# Designing a minibinder for a BolA family regulator

The site on this target, a BolA family transcriptional regulator from a Bdellovibrionales bacterium, poses a problem of mixed chemistry. Its helical surface sets hydrophobic side chains among arginines and amides, with histidines on nearby loops and a strand. A binder must cover the greasy parts without stranding the polar groups beside them.

Target sequence: MSLEHRIKEKIQEHLQPEFFEIVNESSKHAHGSAESHFKILVVSKAFQGMNRIARQRLIFNLLGEEMQQGVHALAQKALTPEEWNTNNSEFKTPDCKGN

Starting binder, 64 residues: NRKVIKELRDFFSKKARFFGLTSKKFLRRENKIFKALENGEISADTALDAFDELFDEWADHPED

Predicted starting complex, target first:
């Protein structure tokens, strides 16, 4: 079972995200395994009331095994659904503002 | 503010120990981020972004 699949399963099991995206960026690096660098986006109600450092701590503790088994870098974005709807400009382009 | 700085220090020190990061270059960069945060030159959010970038760069060059 791939590390990508394990990360997805743990996030889904423990955080039950309304939205989850994972990107394997390992091909950008000649060094190491094919599953060493990931980016994740996790949108979950579980982050409500937590600051950014608390969210990073939560995910780091959850994925400790995967970090030890070859994941060298995990860039993460952890949002509540409310924050996601407010701050999703990267995925939504305002259509009303033309040239 | 002091409470957030302590939380950042505790977490990233723990993370560095987890990965065995003892390089002089790494420690110097880590301390620069903490000093900038403590001096009010950067926000906690900016410090978090800088730490993420530092650890990602180390992952590409694990010389220690």
């Amino acid at each position: 079972m791939s590390l990508e699949h394990r990360i997805k399963e743990k996030i889904q099991e423990h955080l039950q995200p309304e939205f989850f995206e994972i990107v394997n960026e390992s091909s950008k690096h000649a060094h190491g395994s094919a599953e060493s660098h990931f980016k994740i986006l996790v949108v979950s109600k579980a982050f409500q009331g937590m600051n950014r450092i608390a969210r990073q701590r939560l995910i780091f503790n959850l994925l400790g095994e995967e970090m030890q088994q070859g994941v060298h870098a995990l860039a993460q974005k952890a949002l509540t659904p409310e924050e996601w709807n407010t701050n999703n400009s990267e995925f939504k382009t305002p259509d009303c503002k033309g040239n | 503010n002091r409470k957030v700085i302590k939380e950042l220090r505790d977490f990233f020190s723990k993370k560095a120990r987890f990965f065995g990061l003892t390089s002089k270059k790494f420690l110097r960069r880590e301390n620069k981020i903490f000093k900038a945060l403590e001096n009010g030159e950067i926000s906690a959010d900016t410090a978090l972004d800088a730490f993420d970038e530092l650890f990602d760069e180390w992952a590409d060059h694990p010389e220690d």

Nothing here is measured; every structure and outcome is a computed prediction. Helices 1 and 3 of the binder face the target. Each candidate is made from, and compared with, the best design so far, called the template. Mutations always refer to the binder.

## 1. Lys14Arg

Lys14, in helix 1, only grazes the target's Asn61. Carrying Lys14Arg, the binder is predicted to bind like the template. Arginine keeps the positive charge and the same marginal contact, so its extra hydrogen-bond donors apparently go unused.

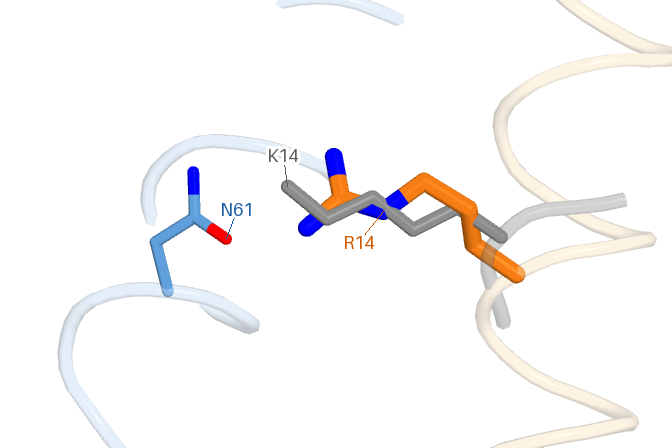
Lys14Arg beside the target's Asn61, with the old side chain gray, the new one orange and target residues blue. These views use one predicted model apiece and draw its polar contacts as dashes; the text follows the consensus of the predictions, so the two can differ.

## 2. Glu7Asp

Glu7, in helix 1, hydrogen-bonds to the target's Asn51 and has a backbone hydrogen bond with its Arg57. The Glu7Asp mutant is expected to bind about as well as the template. The shorter acid keeps the bond with Arg57 but loses Asn51, suggesting that the latter link contributes little.

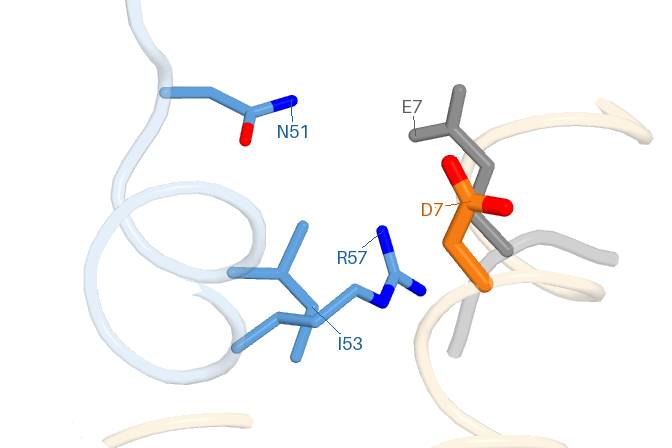
Glu7Asp with the target's Asn51, Ile53 and Arg57.

## 3. Lys15Met and Phe18Leu

Both helix 1 residues rest on the target's Phe60, and Phe18 also covers its Met67 and Gln68. For Lys15Met with Phe18Leu, the prediction is weaker binding than the template's. The binder has no reliable placement, so no new contacts can be read. Losing the charge, the aromatic ring or both could be responsible.

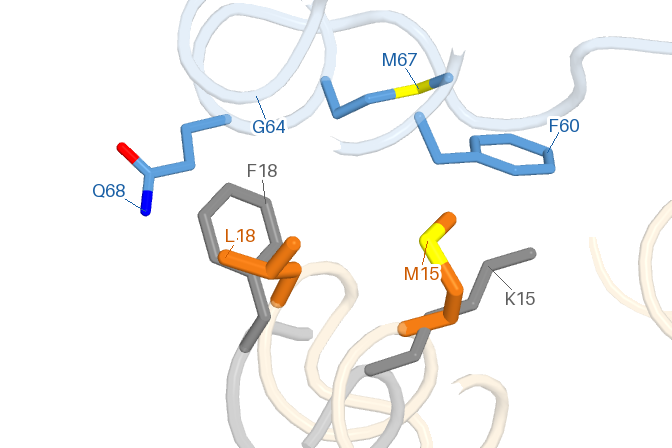
Phe18Leu and Lys15Met with the target's Phe60, Gly64, Met67 and Gln68.

## 4. Lys14Ile

Lys14Ile puts a branched hydrocarbon in place of the lysine that skims the target's Asn61. Predicted binding holds steady against the template. Isoleucine merely brushes the target's Arg57 instead, so neither the charge nor added hydrophobicity seems to count for much here.

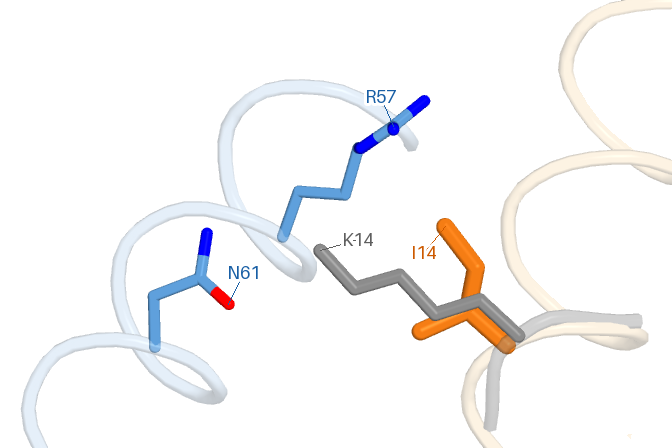
Lys14Ile with the target's Arg57 and Asn61.

## 5. Lys14Gln

Lys14Gln offers a neutral amide where lysine makes its faint contact with the target's Asn61. The computed consequence is stronger binding, and this candidate becomes the template.

Gln14 lies against the target's Phe60 and hydrogen-bonds to its Asn61. Elsewhere, the binder's Leu48 gains the target's Gln56, while Glu7 loses its bond with the target's Arg57. Glutamine probably has the reach and polarity to serve both ring and amide, which lysine, arginine and isoleucine do not manage.

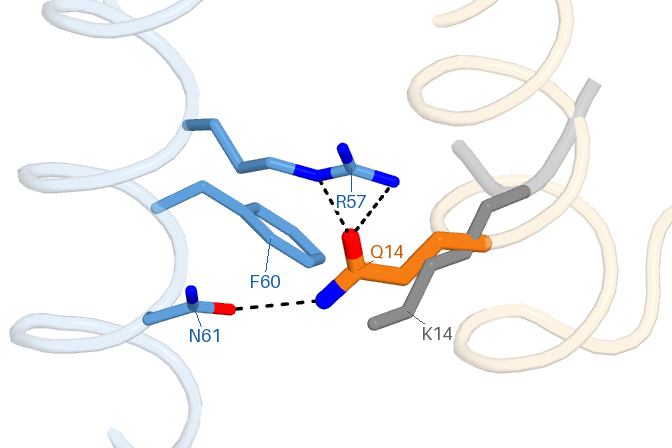
Lys14Gln with the target's Arg57, Phe60 and Asn61.

## 6. Lys15Val and Phe19Tyr

In helix 1, Lys15 leans on the target's Phe60, and Phe19 on its Phe60 and Met67. Carrying Lys15Val and Phe19Tyr, the binder is predicted to bind worse than the template. Its position on the target becomes uncertain. Valine is short and a poor helix former, while tyrosine brings a hydroxyl to a hydrophobic patch; either could be costly.

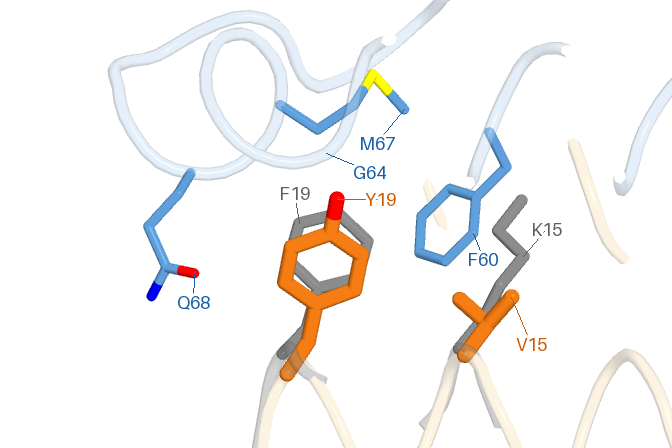
Phe19Tyr and Lys15Val, laid onto the earlier design's pose, with the target's Phe60, Gly64, Met67 and Gln68.

## 7. Asp52Asn

The binder's Asp52, in helix 3, makes only glancing contact with the target's Gln56 in this template. The Asp52Asn mutant is expected to bind more tightly, and it becomes the template.

Asn52 hydrogen-bonds to that glutamine, although the binder's Asp45 loses a backbone hydrogen bond with the target's Arg52. An amide can both donate and accept, and is cheaper to shield from water than a carboxylate, which may explain the preference.

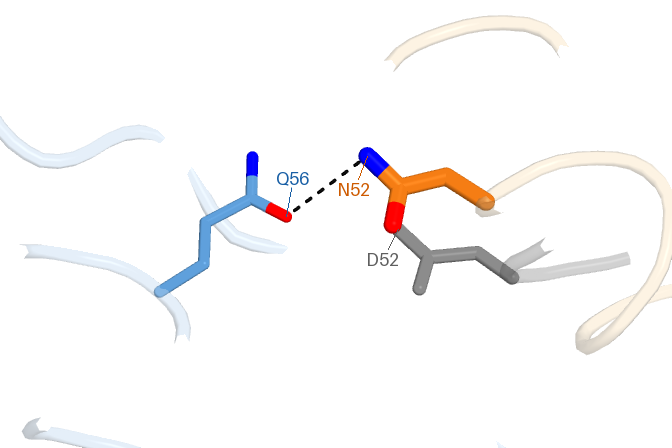
Asp52Asn with the target's Gln56.

## 8. Glu57Pro and Asp60Asn

In helix 3, Glu57 has no lasting target contact, while Asp60 hydrogen-bonds to the target's His29 and His37. With Glu57Pro and Asp60Asn, the computed verdict is weakened binding relative to the template.

Asn60 holds neither histidine, and Pro57 just grazes the target's His72. The binder's Asp56 picks up the target's His37 and Ala73, and Trp58 bonds to its His72 as Ala59 lets go. Proline may distort the helix, or the acid may be missed; the pair cannot separate these explanations.

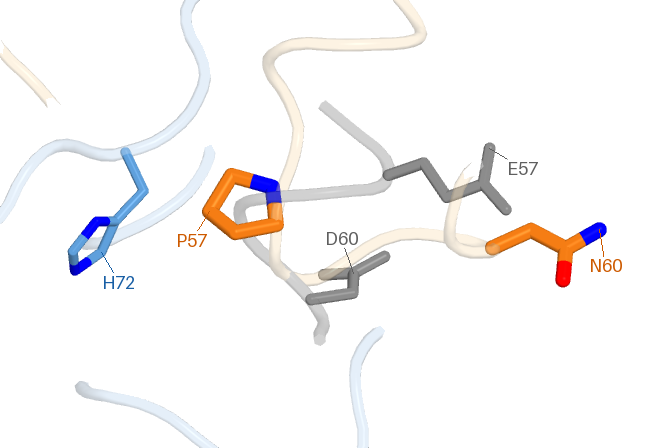
Asp60Asn and Glu57Pro near the target's His72, with the old binder laid onto the new pose.

## 9. Leu48Val

Leu48, in helix 3, nestles against the target's Arg52, Ile53 and Gln56. With Leu48Val, predicted binding deteriorates versus the template.

Valine keeps the first two but falls short of Gln56. The binder's Asn52 also loses that glutamine, and Gln14 leaves the target's Phe60, though Asp45 regains its backbone bond. Leucine's extra length probably helps seat the surrounding interface.

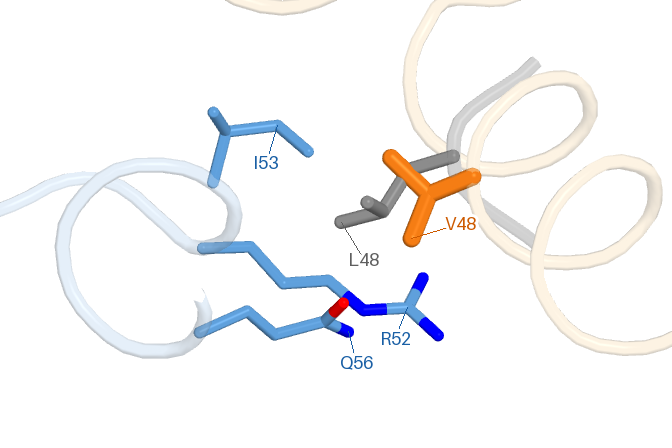
Leu48Val with the target's Arg52, Ile53 and Gln56.

## 10. Glu7Met and Glu53Ala

The binder's Glu7 hydrogen-bonds to the target's Asn51, while Glu53, in helix 3, has no persistent partner. The modelled consequence of Glu7Met with Glu53Ala is preserved binding, and the template stays.

Met7 lies across the target's Asn51, Ile53 and Ala54, and Ala53 in the binder remains unengaged. Packing may compensate for the lost hydrogen bond, or both may matter little.

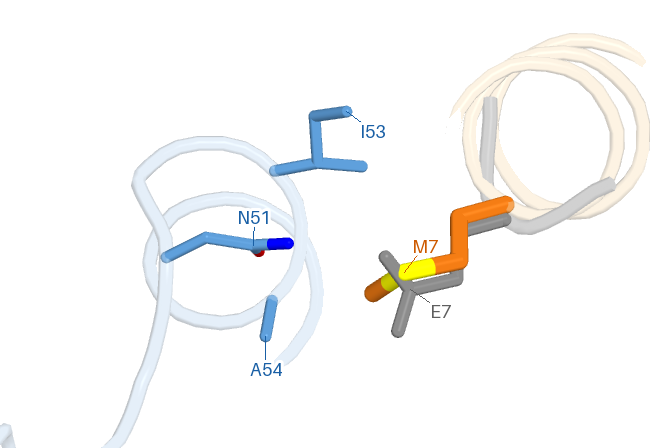
Glu7Met with the target's Asn51, Ile53 and Ala54.

## 11. Glu7Ser and Phe19Met

Here the binder changes both Glu7, bonded to the target's Asn51, and Phe19, which covers its Phe60 and Met67. Carrying Glu7Ser and Phe19Met, it is predicted to bind worse than the template.

Ser7 contacts the target's Ile53, but Met19 leaves the hydrophobic patch and scarcely reaches its His72. The binder's Gln14 also slips off the target's Phe60. Since position 7 tolerates other substitutions, the lost ring is the likelier cause, though it is not tested alone.

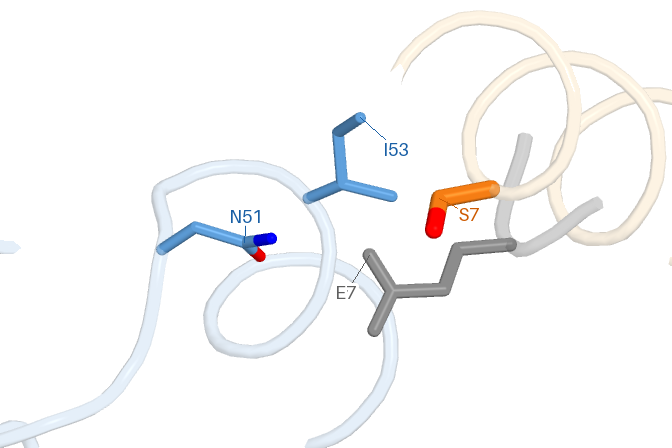
Glu7Ser with the target's Asn51 and Ile53.

## 12. Leu27Val

Leu27 sits in helix 2 without steady contact with the target. The Leu27Val mutant is expected to bind much as the template does. Valine is equally detached, and the binder's fold presumably accommodates the smaller side chain.

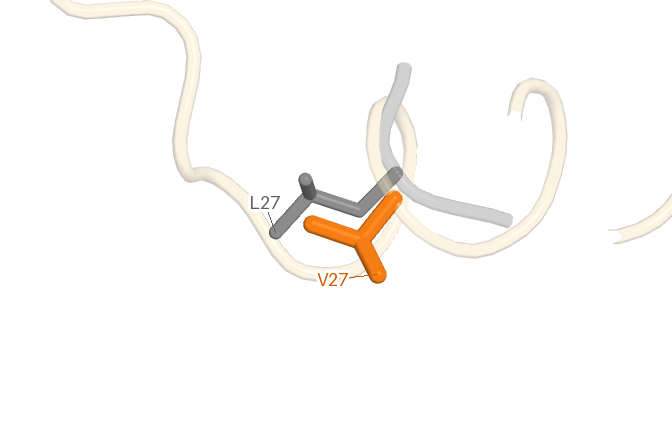
Leu27Val, with no target residue close enough to be drawn.

## 13. Phe11Tyr and Phe51Leu

Phe11, in helix 1, spans the target's Ile53, Gln56, Arg57 and Phe60; Phe51, in helix 3, has no regular target contact. For Phe11Tyr with Phe51Leu, the prediction is improved binding, and both pass into the template.

Tyr11 covers the same residues and Leu51 stays off the interface, so the contacts do not explain the gain. A hydroxyl might suit these partly polar surroundings, or leucine might adjust the binder's own packing.

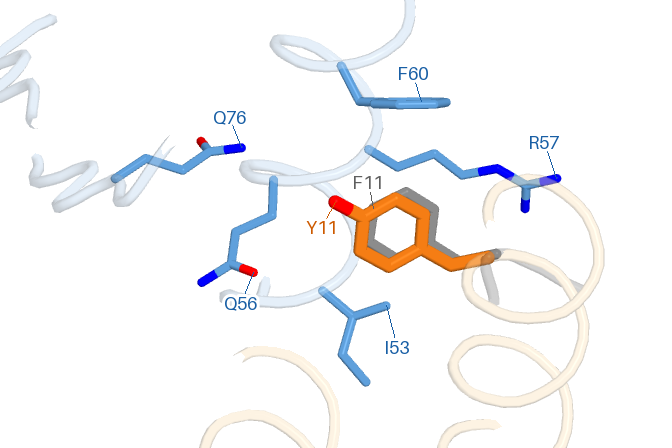
Phe11Tyr with the target's Ile53, Gln56, Arg57, Phe60 and Gln76.

## 14. Val4Ala and Lys15Leu

In helix 1, Val4 lightly touches the target's Ile53, and Lys15 rests on its Phe60. With Val4Ala and Lys15Leu, predicted binding deteriorates sharply versus the template.

No dependable pose emerges. Methionine, valine and leucine at position 15 all accompany this result, hinting that a long, charged side chain matters there. Each comes with another mutation, however.

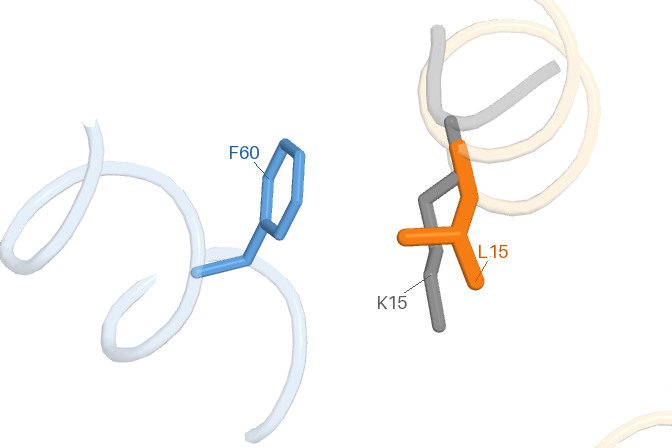
Lys15Leu with the target's Phe60.

## 15. Lys15Arg and Ala59Arg

Lys15 lies on the target's Phe60, and Ala59, in helix 3, sits against its His72. The computed consequence of Lys15Arg with Ala59Arg is greatly strengthened binding, making this the template.

Arg15 stays on the target's Phe60. Arg59 keeps its His72 contact and hydrogen-bonds to the backbone of its Met67 and Val71. The binder's Phe18 trades the target's Met67 for Gly64, Phe19 gains its Gln68, Asp60 bonds to its His72, and Leu48 leaves its Ile53. Arginine's long reach and donor-rich tip suit exposed backbone carbonyls, a plausible source of gain, although both mutations may contribute.

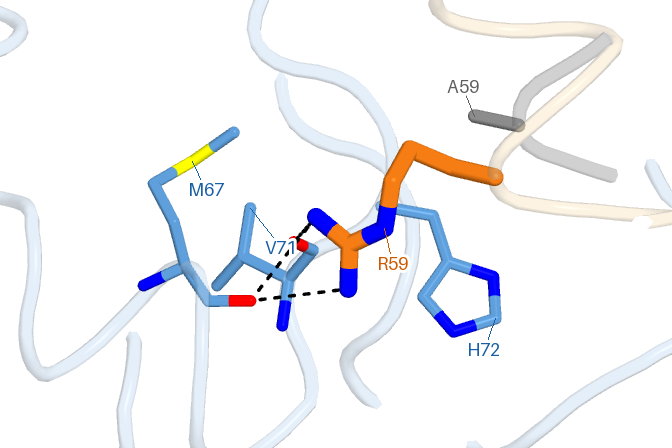
Ala59Arg with the target's Met67, Val71 and His72.

## 16. Asp45Ala and Leu48Trp

In helix 3, Asp45 forms a salt bridge with the target's Arg52, and Leu48 lies against that arginine and its Gln56. Carrying Asp45Ala and Leu48Trp, the binder is predicted to bind far worse than the template. It can no longer be placed with confidence. The missing charge pair, crowding by the bulky indole, or both could account for this.

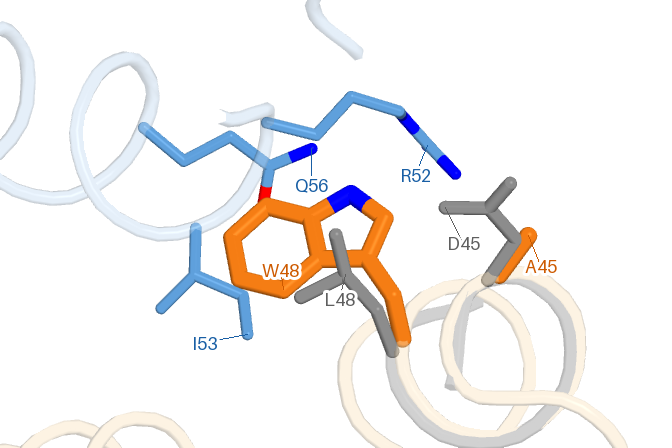
Leu48Trp and Asp45Ala, laid onto the earlier design's pose, with the target's Arg52, Ile53 and Gln56.

## 17. Tyr11Ala

The binder's Tyr11 stretches over the target's Ile53, Gln56, Arg57 and Phe60. The Tyr11Ala mutant is expected to bind less tightly than the template.

Alanine retains only Arg57. The binder's Gln14 loses the target's Phe60, Phe19 loses its Gln68, and Leu48 shifts from its Gln56 to Ile53. The ring thus appears both to cover the target helix and to steady neighboring contacts.

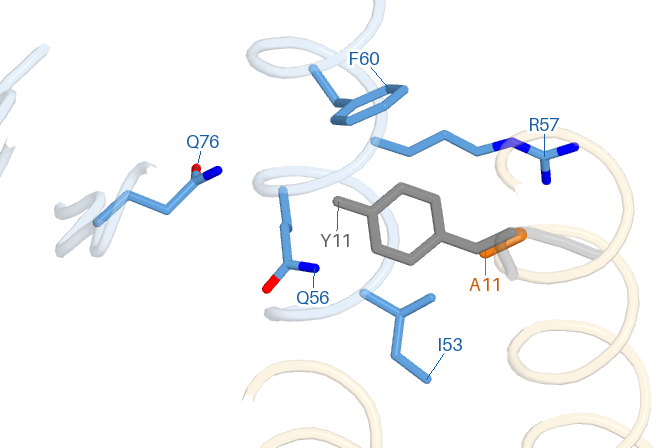
Tyr11Ala with the target's Ile53, Gln56, Arg57, Phe60 and Gln76.

## 18. Arg59Ala

The binder's Arg59 bonds to the backbone of the target's Met67 and Val71 and rests on its His72. For Arg59Ala, the prediction is weakened binding, so arginine stays.

Alanine keeps the His72 contact but cannot make the backbone bonds. The binder's Asp60 swaps the target's His72 for His29, Phe19 loses its Gln68, and Phe18 returns to its Met67. Because Arg15 remains, this reversal isolates a contribution from Arg59, probably through those backbone bonds.

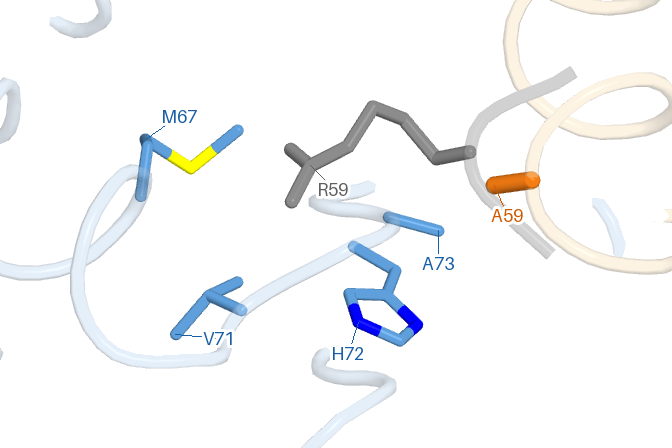
Arg59Ala with the target's Met67, Val71, His72 and Ala73.

## The final design and what the target wants

The best design is candidate 15, which carries Phe11Tyr, Lys14Gln, Lys15Arg, Phe51Leu, Asp52Asn and Ala59Arg. It is predicted to bind far better than the starting binder, with a confidently modelled interface.

Final sequence: NRKVIKELRDYFSQRARFFGLTSKKFLRRENKIFKALENGEISADTALDALNELFDEWRDHPED

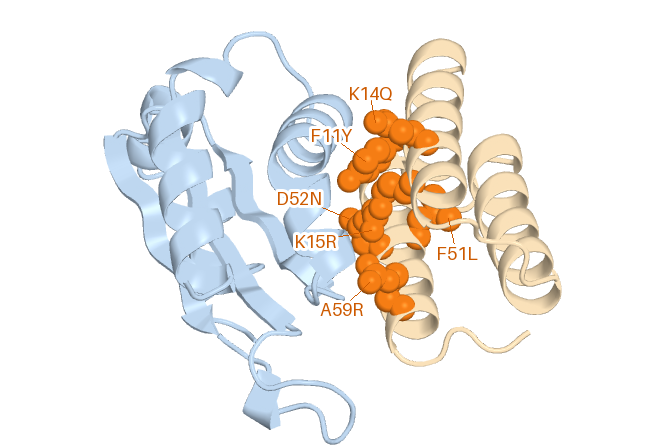
The final complex, with the target pale blue, the binder pale orange and side chains that differ from the start shown as orange spheres.

On helix 1, the predictions favor an aromatic ring at position 11, spanning the target's Ile53 to Phe60, and glutamine at 14, which in the final model touches the target's Phe60 and bonds to its Arg57 and Asn61. With less certainty, because these mutations come in pairs, they favor a long basic residue at 15 and phenylalanines at 18 and 19 over the target's Phe60 patch.

On helix 3, they favor leucine at 48, asparagine at 52 facing the target's Gln56, and arginine at 59 reaching the backbone of its Met67 and Val71. The final model also keeps acids at 45 and 49 against the target's Arg52, and at 60 against its His37 and His72, though none is tested alone.

Binder positions 7, 27 and 53 look more forgiving. The predictions argue against shrinking positions 11, 48 or 59 and, more tentatively, against aliphatic residues at 15, tryptophan at 48 and proline at 57.